The target is a putative quinol monooxygenase from the bacterium Nocardia, and the sequence used here may be only one domain of it. Enzymes of this kind use oxygen to oxidize quinols.

Target sequence: MSGIHHGPGSIHCLQAPHPVFGSRRDGIGEDRTFDEGVSVPYAVIARYRVAPEDTAVVRAALEKMRTHTLREPGNLLYILHTDPADPAIFTIYEQYADESGFEAHKNTPHFAEHILGTIFPRLTERVVSFGSVLD

The binder is a nanobody, a single antibody domain that reaches its target mainly through three loops, CDR1, CDR2 and CDR3. Residues are numbered sequentially along each chain.

Starting binder sequence: QVQLVESGGGSVQAGGSLRLSCAASGVTSSIDLMGWFRQAPGKQREFVAAIRVKSGSTYYADSVKGRFTITRDNAKNTMYLQMDSLKPEDTAVYYCNAATDSPYPPNDQYWGQGTQVTVSS

Co-folded model of the target and the binder:
Amino acid sequence: MSGIHHGPGSIHCLQAPHPVFGSRRDGIGEDRTFDEGVSVPYAVIARYRVAPEDTAVVRAALEKMRTHTLREPGNLLYILHTDPADPAIFTIYEQYADESGFEAHKNTPHFAEHILGTIFPRLTERVVSFGSVLD
Amino acid sequence: QVQLVESGGGSVQAGGSLRLSCAASGVTSSIDLMGWFRQAPGKQREFVAAIRVKSGSTYYADSVKGRFTITRDNAKNTMYLQMDSLKPEDTAVYYCNAATDSPYPPNDQYWGQGTQVTVSS
């Protein structure tokens, strides 16, 4: 899961979201393997803790986030997890074509609606880590 | 590592204006997003507005669009919320928030203690 990345830019909103290579989560396919010679993906690992009573509402918001994020041209992966021992702890593993893809993600309307509007008010912990996917 | 200090709350008549300030100190170079949230009595905390530190992009809840303006003074690490055309339903405790891109594993979200805004009819 860990990765090496190269993140040349922090430019957000320059790149509409969409997955690149590998899984075909929404029925798309084809497009990322055609980017021969491109840089390694930029990984984001987010861990959220909420109060137990907020688990369902936060899970629903994360599912909506996933739906919209997978349509971002810069997004390659958006995988939701719960902790096996504690359903109030969520981990989101994300990959973007580069760092600018992640910057674009943070400036989307769905980020503002779901992350800022629903999730942030309910978080008791938030930790975000970054990586370059190792080849 | 980030401390947030709010000011500017108070009481005002409906239709009036207030300006909130939030000064950030500590390890502020890692701040990626600053924002305002509010909580009215008996209600869940709700998003009001946010500003992306690097790009200056702004985001507003539908209930405040056109009435509230978020800005940031980069040199002072201070965020402002200009609140115009205030309504009684804007009455709430307003909280400053900062989210950081800090290195793993520190807490990546910080909150102020809140400032009361009261709008009387």
């Amino acid at each position: 899961m860990s990765g090496i990345h190269h993140g040349p830019g922090s430019i957000h909103c320059l790149q509409a979201p969409h997955p690149v290579f590998g899984s075909r989560r929404d029925g798309i396919g084809e497009d990322r393997t055609f980017d021969e010679g491109v840089s390694v993906p930029y990984a984001v690992i987010a861990r959220y803790r909420v109060a137990p009573e907020d688990t369902a509402v936060v899970r629903a918001a994360l599912e909506k986030m996933r739906t919209h994020t997978l349509r971002e041209p810069g997004n390659l992966l958006y995988i939701l997890h719960t902790d096996p021992a504690d359903p109030a702890i969520f981990t989101i593993y994300e990959q973007y074509a580069d760092e600018s893809g992640f910057e674009a993600h943070k400036n989307t309307p769905h980020f503002a609606e779901h992350i800022l509007g629903t999730i942030f008010p309910r978080l008791t912990e938030r930790v975000v880590s970054f990586g370059s996917v190792l080849d | 590592q980030v401390q947030l200090v709010e000011s500017g709350g108070g009481s005002v008549q409906a239709g009036g204006s207030l300006r909130l300030s939030c000064a950030a100190s500590g390890v502020t170079s890692s701040i990626d997003l600053m924002g305002w949230f509010r909580q009215a009595p008996g209600k869940q905390r709700e998003f009001v507005a946010a500003i992306r530190v690097k790009s200056g992009s702004t985001y507003y809840a539908d209930s405040v669009k056109g009435r509230f303006t978020i800005t940031r003074d980069n040199a002072k690490n201070t965020m402002y919320l200009q609140m115009d055309s205030l309504k009684p339903e804007d009455t709430a405790v307003y909280y400053c928030n900062a989210a950081t891109d800090s290195p793993y594993p520190p807490n990546d979200q910080y909150w102020g203690q809140g400032t009361q805004v009261t709008v009387s009819s």

The site on the target combines helical residues from Phe102 to Arg122 with a neighboring strand from Arg126 to Phe130. Its greasy part includes Phe111, Ala112, Leu116, Phe120 and Pro121. Around that lie charged and polar groups: Glu103, Lys106, Asn107, Arg122 and Arg126.

In the starting model, the binder's CDR1 places Asp32 in a salt bridge with target Lys106 and Leu33 against Leu116. In CDR2, Arg52 lies by Lys106 and Tyr59 hydrogen-bonds to Asn107. In CDR3, Ala99 and Gln109 meet Phe120, while Asp108 runs along Arg126, Val127 and Val128. Binder framework residues Phe37, Arg45 and Phe47 cover Leu116, Gly117, Phe120 and Pro121. All structures and binding outcomes described here are computed, and none has been tested in the laboratory.

The first trial makes one mutation in CDR1, Leu33Val. Carrying Leu33Val, the binder is predicted to attach to the target more firmly, so it becomes the parent sequence. Leu33 rests on target Leu116, whereas the shorter valine only grazes Phe120. Elsewhere, binder Gln44 gains a hydrogen bond to Arg122, and Arg52 loses one to the backbone of Lys106. Valine keeps the position greasy, but these mixed changes don't clearly explain the gain.

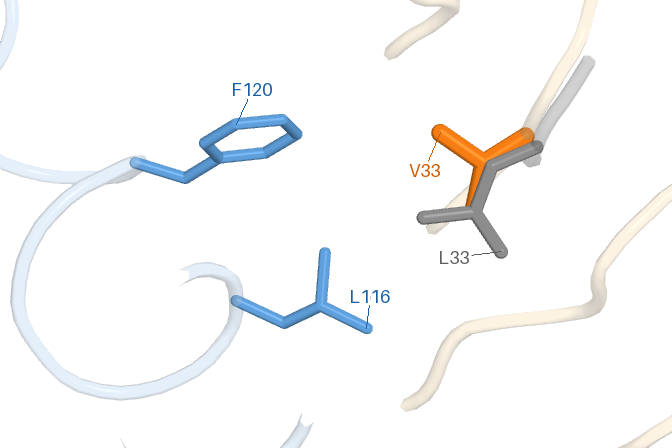
Leu33Val in close-up, with the old side chain gray, the new one orange, and target residues Leu116 and Phe120 blue. In every panel, a dashed line is a polar contact in that particular model; the discussion ignores those that don't recur across predictions.

The second trial changes two CDR3 residues, Pro106Ser and Gln109Leu. Carrying both, the binder forms a predicted interaction with the target that is stronger than that of the parent sequence, and both mutations are carried forward. Residue 106 touches Arg126 and Val127 only lightly, before and after. At 109, glutamine lies against Arg126, while leucine reaches Phe120, Leu123 and Arg126. A greasy side chain probably suits Phe120 and Leu123 better than a polar one, though the two mutations aren't separated here.

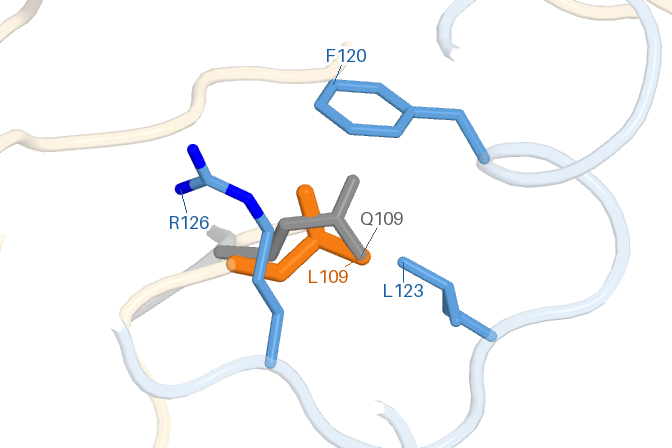
Gln109Leu beside target residues Phe120, Leu123 and Arg126.

The third trial pairs Tyr59Leu in CDR2 with Ser106Met in CDR3. Scoring the pair suggests much poorer binding to the target, so the parent sequence stays. Tyr59 lies against target Ala112; leucine keeps that contact and adds Leu116. Met106 still brushes Val127 but leaves Arg126. The listed contacts don't account for so large a predicted drop. Leucine does lack tyrosine's aromatic ring and hydroxyl, which may matter, but the pairing leaves the cause open.

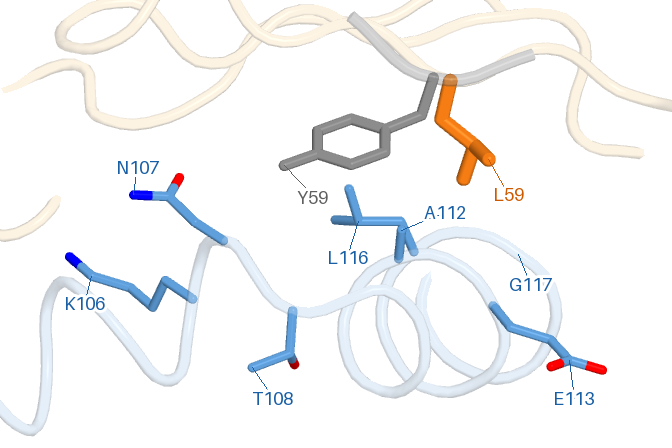
Tyr59Leu near target residues Asn107, Ala112 and Leu116.

The fourth trial combines Val33Pro in CDR1 with Ser106Asn and Leu109Tyr in CDR3. Carrying all three, the binder is predicted to attach to the target far less firmly, and the parent sequence is kept. In the parent, Val33 meets Phe120, Ser106 lightly touches Arg126 and Val127, and Leu109 covers Phe120, Leu123 and Arg126. The model can't place the triple mutant reliably, so its new contacts can't be read. Nor can the blame be assigned to any one of the three.

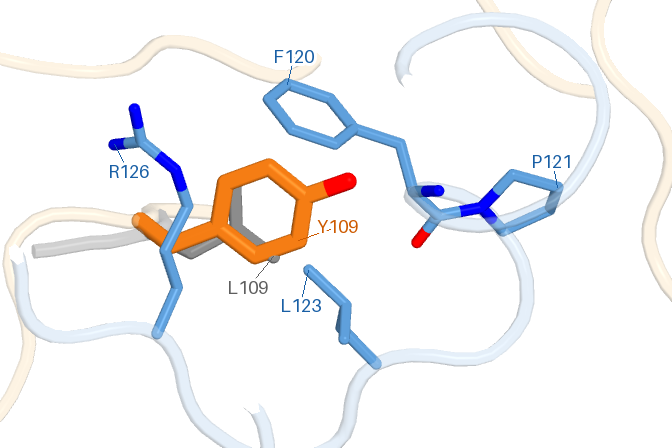
Leu109Tyr laid onto the earlier design's pose, with target residues Phe120, Pro121, Leu123 and Arg126.

The fifth trial introduces two tyrosines, Arg52Tyr in CDR2 and Asn107Tyr in CDR3. Carrying them, the binder forms an interaction with the target that is predicted to be far weaker than that of the parent sequence, which remains in place. Arg52 lies along target Lys106 and Asn107 despite sharing lysine's positive charge. Binder Asn107 touches Glu125, and its side chain hydrogen-bonds to the backbone of Arg126. Tyrosine is much larger than asparagine and may not fit there, but with no dependable pose for the pair, that is only a possibility.

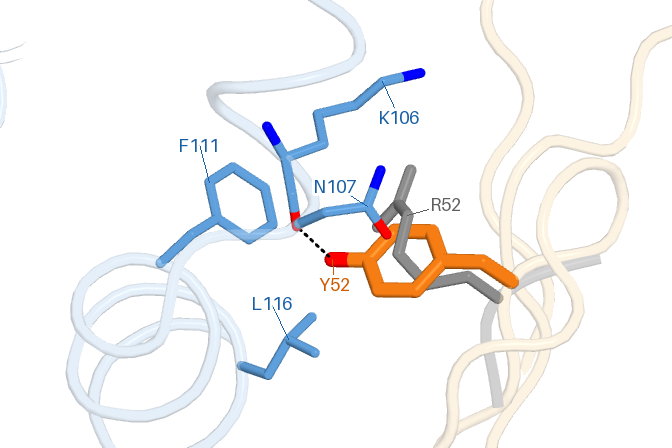
Arg52Tyr near target residues Lys106, Asn107, Phe111 and Leu116.

The sixth trial makes a single CDR3 mutation, Ala99Val. Scoring Ala99Val suggests far poorer binding to the target, and the parent sequence holds. Ala99 sits against Phe120; valine keeps that contact and adds Arg126. Meanwhile, binder Asp32 loses its contact with Lys106, Asp108 loses Val127, and Gln44 picks up a hydrogen bond to Asp54. Valine is only slightly bulkier than alanine, yet that extra size may be enough to disturb the neighboring contacts.

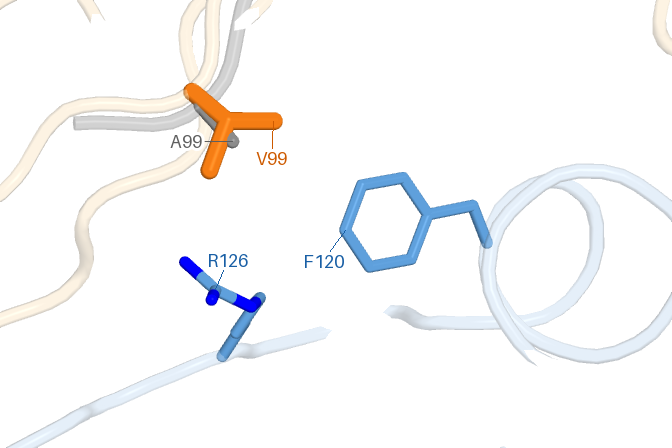
Ala99Val beside target residues Phe120 and Arg126.

The seventh trial places three aromatic residues in CDR3: Asp101Tyr, Asn107Trp and Leu109Trp. Carrying them, the binder is expected to attach to the target far less firmly, so the parent sequence is unchanged. Asp101 forms a salt bridge with target Lys106 and touches Phe130, though it also sits near the like-charged Glu103. Asn107 contacts Glu125 and the backbone of Arg126, and Leu109 covers Phe120, Leu123 and Arg126. Losing the negative charge opposite Lys106 is one plausible cost, but the mutant's position is uncertain and the three effects can't be separated.

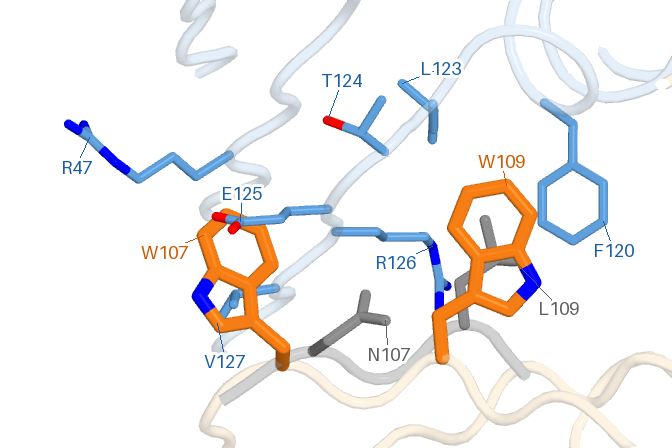
Asn107Trp and Leu109Trp near target residues Phe120, Leu123, Glu125 and Arg126.

The eighth trial tests Leu109Tyr alone. Carrying Leu109Tyr, the binder forms a predicted interaction with the target that is far weaker than that of the parent sequence, which stays. The contacts alone would not suggest this. Tyrosine still covers Phe120, Leu123 and Arg126, and its side chain adds a hydrogen bond to the backbone of Phe120. Arg52 even gains a salt bridge with Glu103. Tyrosine's larger, more polar side chain may suit this greasy spot less well than leucine, but the model doesn't show why the loss is so large.

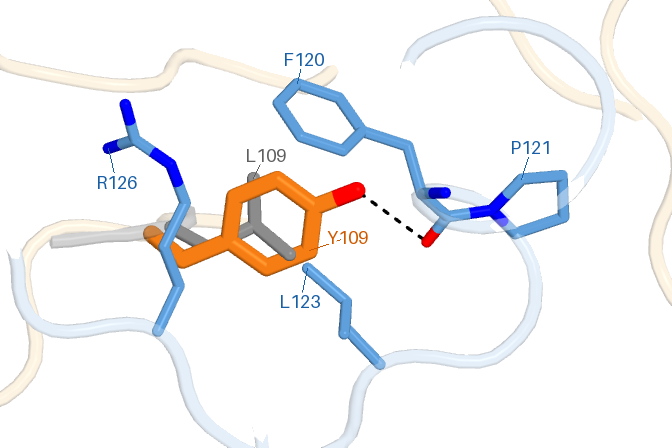
Leu109Tyr beside target residues Phe120, Pro121, Leu123 and Arg126.

The ninth trial joins Arg52Trp in CDR2 with Asp108Asn in CDR3. Scoring the pair suggests essentially unchanged binding to the target, and the parent sequence is retained. Trp52 stays against Lys106 and exchanges Asn107 for Phe111. Asn108 keeps its backbone pairing with Arg126 but gives up the aspartate's salt bridge there, along with its contacts to Val127 and Val128. New aromatic contact with Phe111 may offset some of that loss, though the pair can't show whether it does.

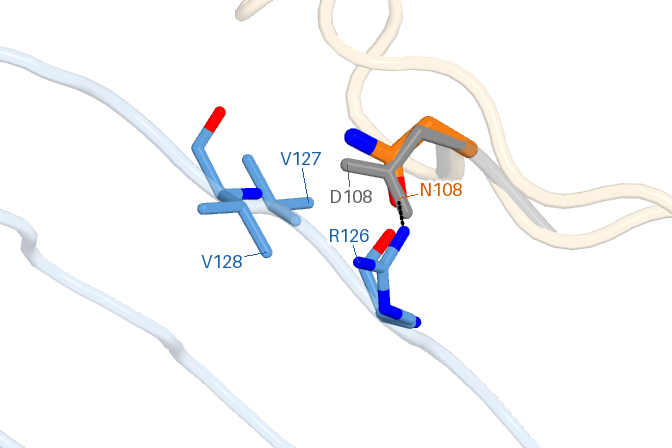
Asp108Asn near target residues Arg126, Val127 and Val128.

The tenth trial makes three CDR3 mutations, Pro105Gly, Ser106Lys and Asp108Glu. Carrying them, the binder is predicted to attach to the target with about equal firmness, so the parent sequence doesn't change. Gly105 loses a light touch on Val127, and Lys106 keeps one. Glu108 retains a salt bridge and a backbone hydrogen bond to Arg126 but loses its link to Val128. Glutamate has the same charge as aspartate, which may be why the salt bridge survives.

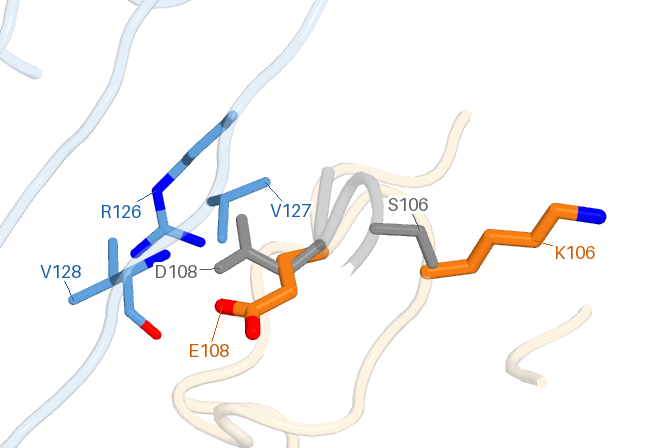
Ser106Lys and Asp108Glu near target residues Arg126, Val127 and Val128.

The eleventh trial combines Lys54Leu and Ser55Asn in CDR2 with Ser102Arg in CDR3. Carrying all three, the binder forms an interaction with the target that is predicted to be weaker than that of the parent sequence, which is kept. Residues 54 and 102 make only slight contact with Glu103 and Val128, before and after. The clearer change is at 55, where serine's hydrogen bond to target Asn107 gives way to a glancing touch from asparagine. That lost bond may contribute, even though Arg52 gains a salt bridge with Glu103.

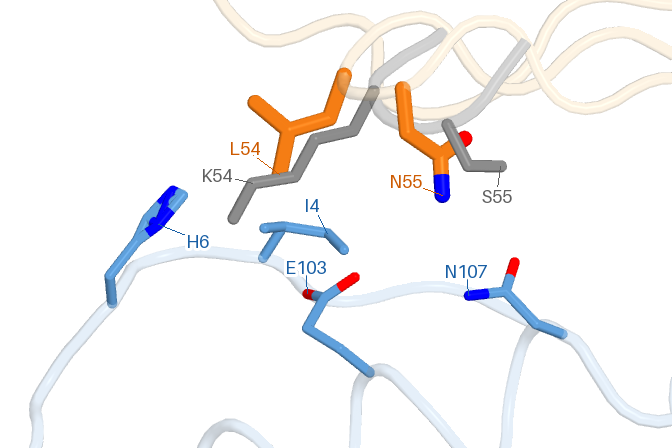
Lys54Leu and Ser55Asn near target residues Glu103 and Asn107.

The twelfth trial makes Asp108Asn alone. Scoring Asp108Asn suggests nearly unchanged binding to the target, and the parent sequence remains. Asparagine loses the salt bridge with Arg126 but keeps the backbone pairing there, the contact with Val127 and the side-chain hydrogen bond to the backbone of Val128. Arg52 also regains a hydrogen bond to the backbone of Lys106. It appears that the charge at 108 isn't essential, since neutral asparagine preserves most of the contacts.

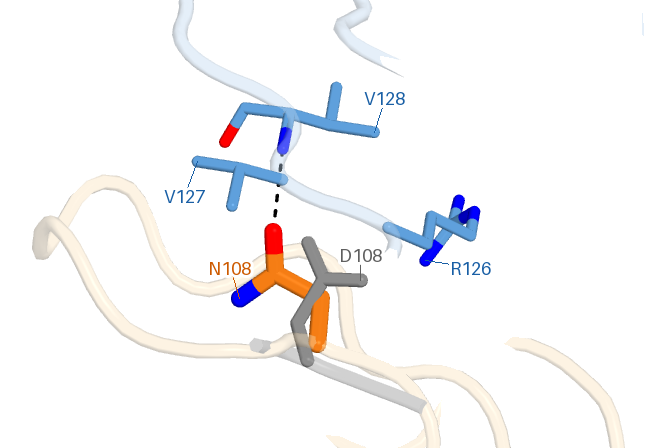
Asp108Asn, tested singly, with target residues Arg126, Val127 and Val128.

The thirteenth trial brings together Arg52Trp, Asp101Phe and Leu109Asp. Carrying them, the binder is predicted to attach to the target much less firmly, and the parent sequence stands. Trp52 again touches Lys106 and Phe111. Phe101 also lies against those two residues, but the salt bridge from Asp101 to Lys106 is gone. Asp109 gains a salt bridge with Arg126 while giving up Phe120 and Leu123. Trading greasy contact for charge at 109 is a likely cost, though the changes at 101 and 109 can't be told apart.

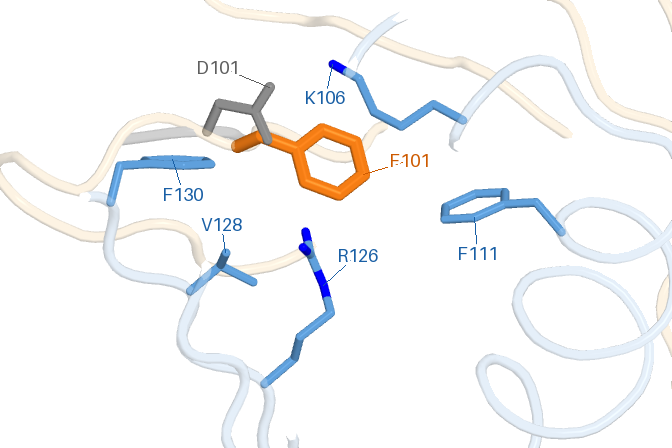
Asp101Phe near target residues Lys106, Phe111 and Phe130.

The fourteenth trial makes one CDR3 mutation, Tyr104Lys. Carrying Tyr104Lys, the binder forms a predicted interaction with the target that roughly matches that of the parent sequence, so no change is carried forward. Tyr104 has no lasting contact with the target, and lysine adds only a faint touch on Val127. With so little contact on either side of the swap, a neutral result is unsurprising.

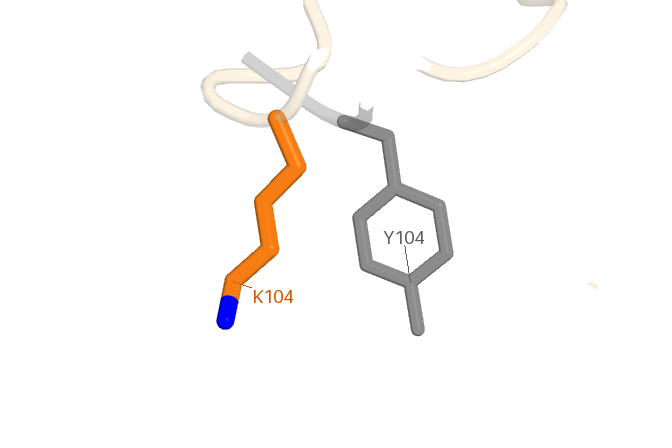
Tyr104Lys, with no target residue close enough to be drawn.

The fifteenth trial pairs Tyr59Gly in CDR2 with Asp101Ser in CDR3. Scoring the pair suggests far poorer binding to the target, leaving the parent sequence in place. Glycine has no side chain to replace Tyr59's contact with Ala112, and serine lacks the charge that lets Asp101 form its salt bridge with Lys106. Either loss could matter, but the pair has no trustworthy modeled pose and doesn't separate them.

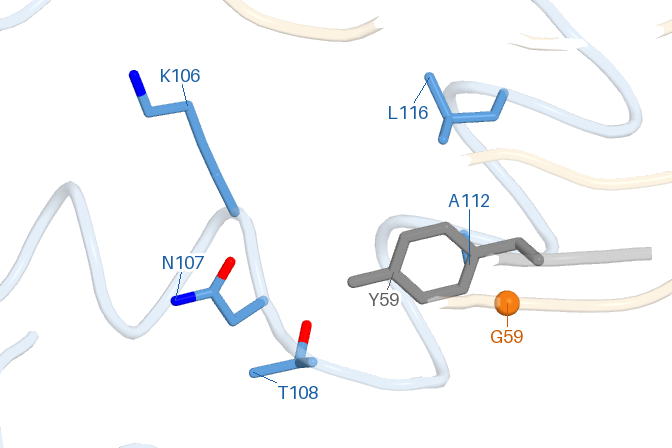
Tyr59Gly near target residues Asn107, Ala112 and Leu116.

The sixteenth trial combines Ala99Gln and Tyr104Arg, both in CDR3. Carrying them, the binder is expected to attach to the target far less firmly, and the parent sequence is kept. Ala99 rests on Phe120, while Tyr104 stays clear of the target. Glutamine is larger and more polar than alanine, so position 99 is the likelier source of trouble, especially as lysine at 104 is predicted to be neutral. Arginine wasn't tested alone, however, and the complex isn't modeled with confidence.

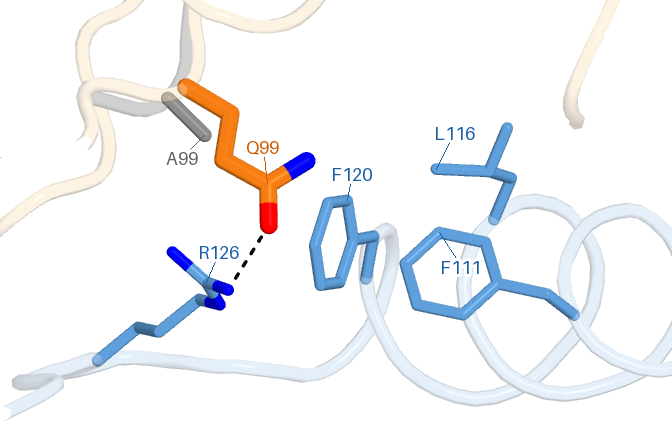
Ala99Gln near target residues Phe111, Leu116, Phe120 and Arg126.

The seventeenth trial combines Ser57Asn in CDR2 with Pro105Ser and Asp108Glu in CDR3. Carrying all three, the binder forms an interaction with the target that is predicted to be stronger than that of the parent sequence, and it becomes the new parent. Asn57 gains a hydrogen bond to target Asn107, which serine only grazed. Ser105 shifts its light touch from Val127 to Val128, while Glu108 gives up most of aspartate's contacts and merely skims Arg126. The whole pose moves: Ser106 now pairs backbone to backbone with Val128, and the backbone of binder Asn107 hydrogen-bonds to Arg126. The new polar contacts may outweigh those lost at 108, but no single mutation can claim the gain.

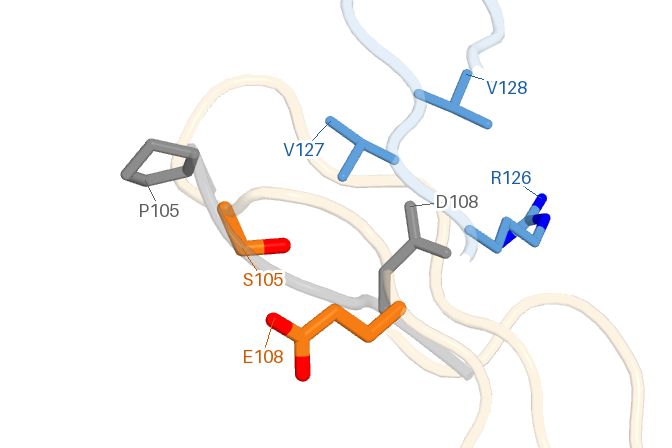
Pro105Ser and Asp108Glu near target residues Arg126, Val127 and Val128.

The eighteenth trial adds Ser55Lys in CDR2 and Ala99Val and Ser106Glu in CDR3. Scoring the three together suggests much poorer binding to the target, so the parent sequence is unchanged. Ser55 hydrogen-bonds to target Asn107, Ala99 lies on Phe120, and Ser106 pairs with the backbone of Val128. No reliable pose shows what replaces these contacts. Ala99Val was also predicted to be costly on its own in the earlier parent, so its added bulk may contribute here, but the other two mutations could as well.

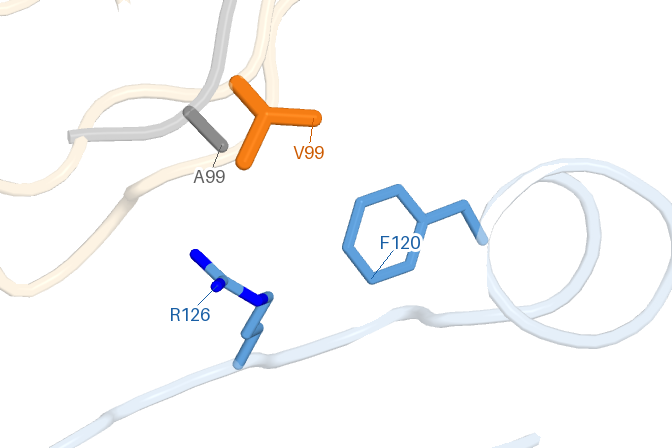
Ala99Val near target residues Phe120 and Arg126.

The best design overall is therefore the parent from the seventeenth trial. It carries Leu33Val, Ser57Asn, Pro105Ser, Pro106Ser, Gln109Leu and Asp108Glu, and it is predicted to bind far better than the starting binder.

Final binder sequence: QVQLVESGGGSVQAGGSLRLSCAASGVTSSIDVMGWFRQAPGKQREFVAAIRVKSGNTYYADSVKGRFTITRDNAKNTMYLQMDSLKPEDTAVYYCNAATDSPYSSNELYWGQGTQVTVSS

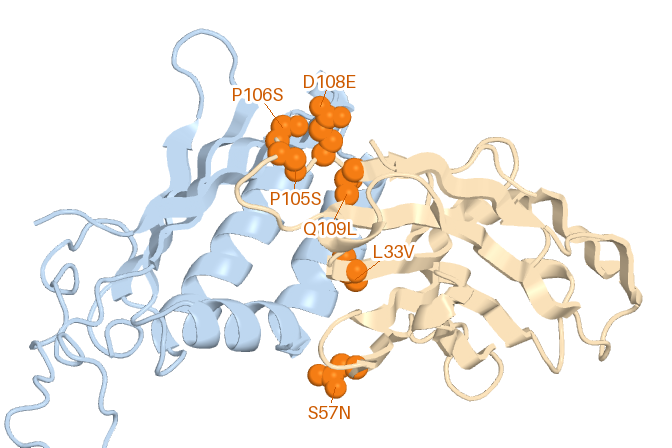
The whole final complex, with the target pale blue, the binder pale orange, and the side chains that differ from the start shown as orange spheres.

For this target, the predictions favor a binder with a compact greasy core and well-placed polar contacts around it. Position 109 favors leucine against Phe120 and Leu123: tyrosine alone is predicted to be much worse, and tryptophan and aspartate appear only in failing combinations. Position 99 favors small alanine, since valine alone is costly. Valine at 33 is favored over leucine, though its contacts don't explain why.

Around that core, Asp32 and Asp101 both offer negative charge to Lys106. Every combination replacing Asp101 does far worse, but it was never changed alone, and Asp32 was never tested. Tyr59 likewise looks worth keeping, with the same doubt about combined mutations. Small or polar side chains at 55 and 57 can reach target Asn107; serine at 55 and asparagine at 57 are the choices in the best design.

Some positions look more forgiving. Asparagine at 108 is predicted to be neutral, and glutamate is tolerated within combinations. Lysine at 104 is neutral, and tryptophan at 52 appears in a neutral pair. The main things to avoid are extra bulk at 99 and tyrosine at 109, and it seems prudent not to remove the negative charge at 101.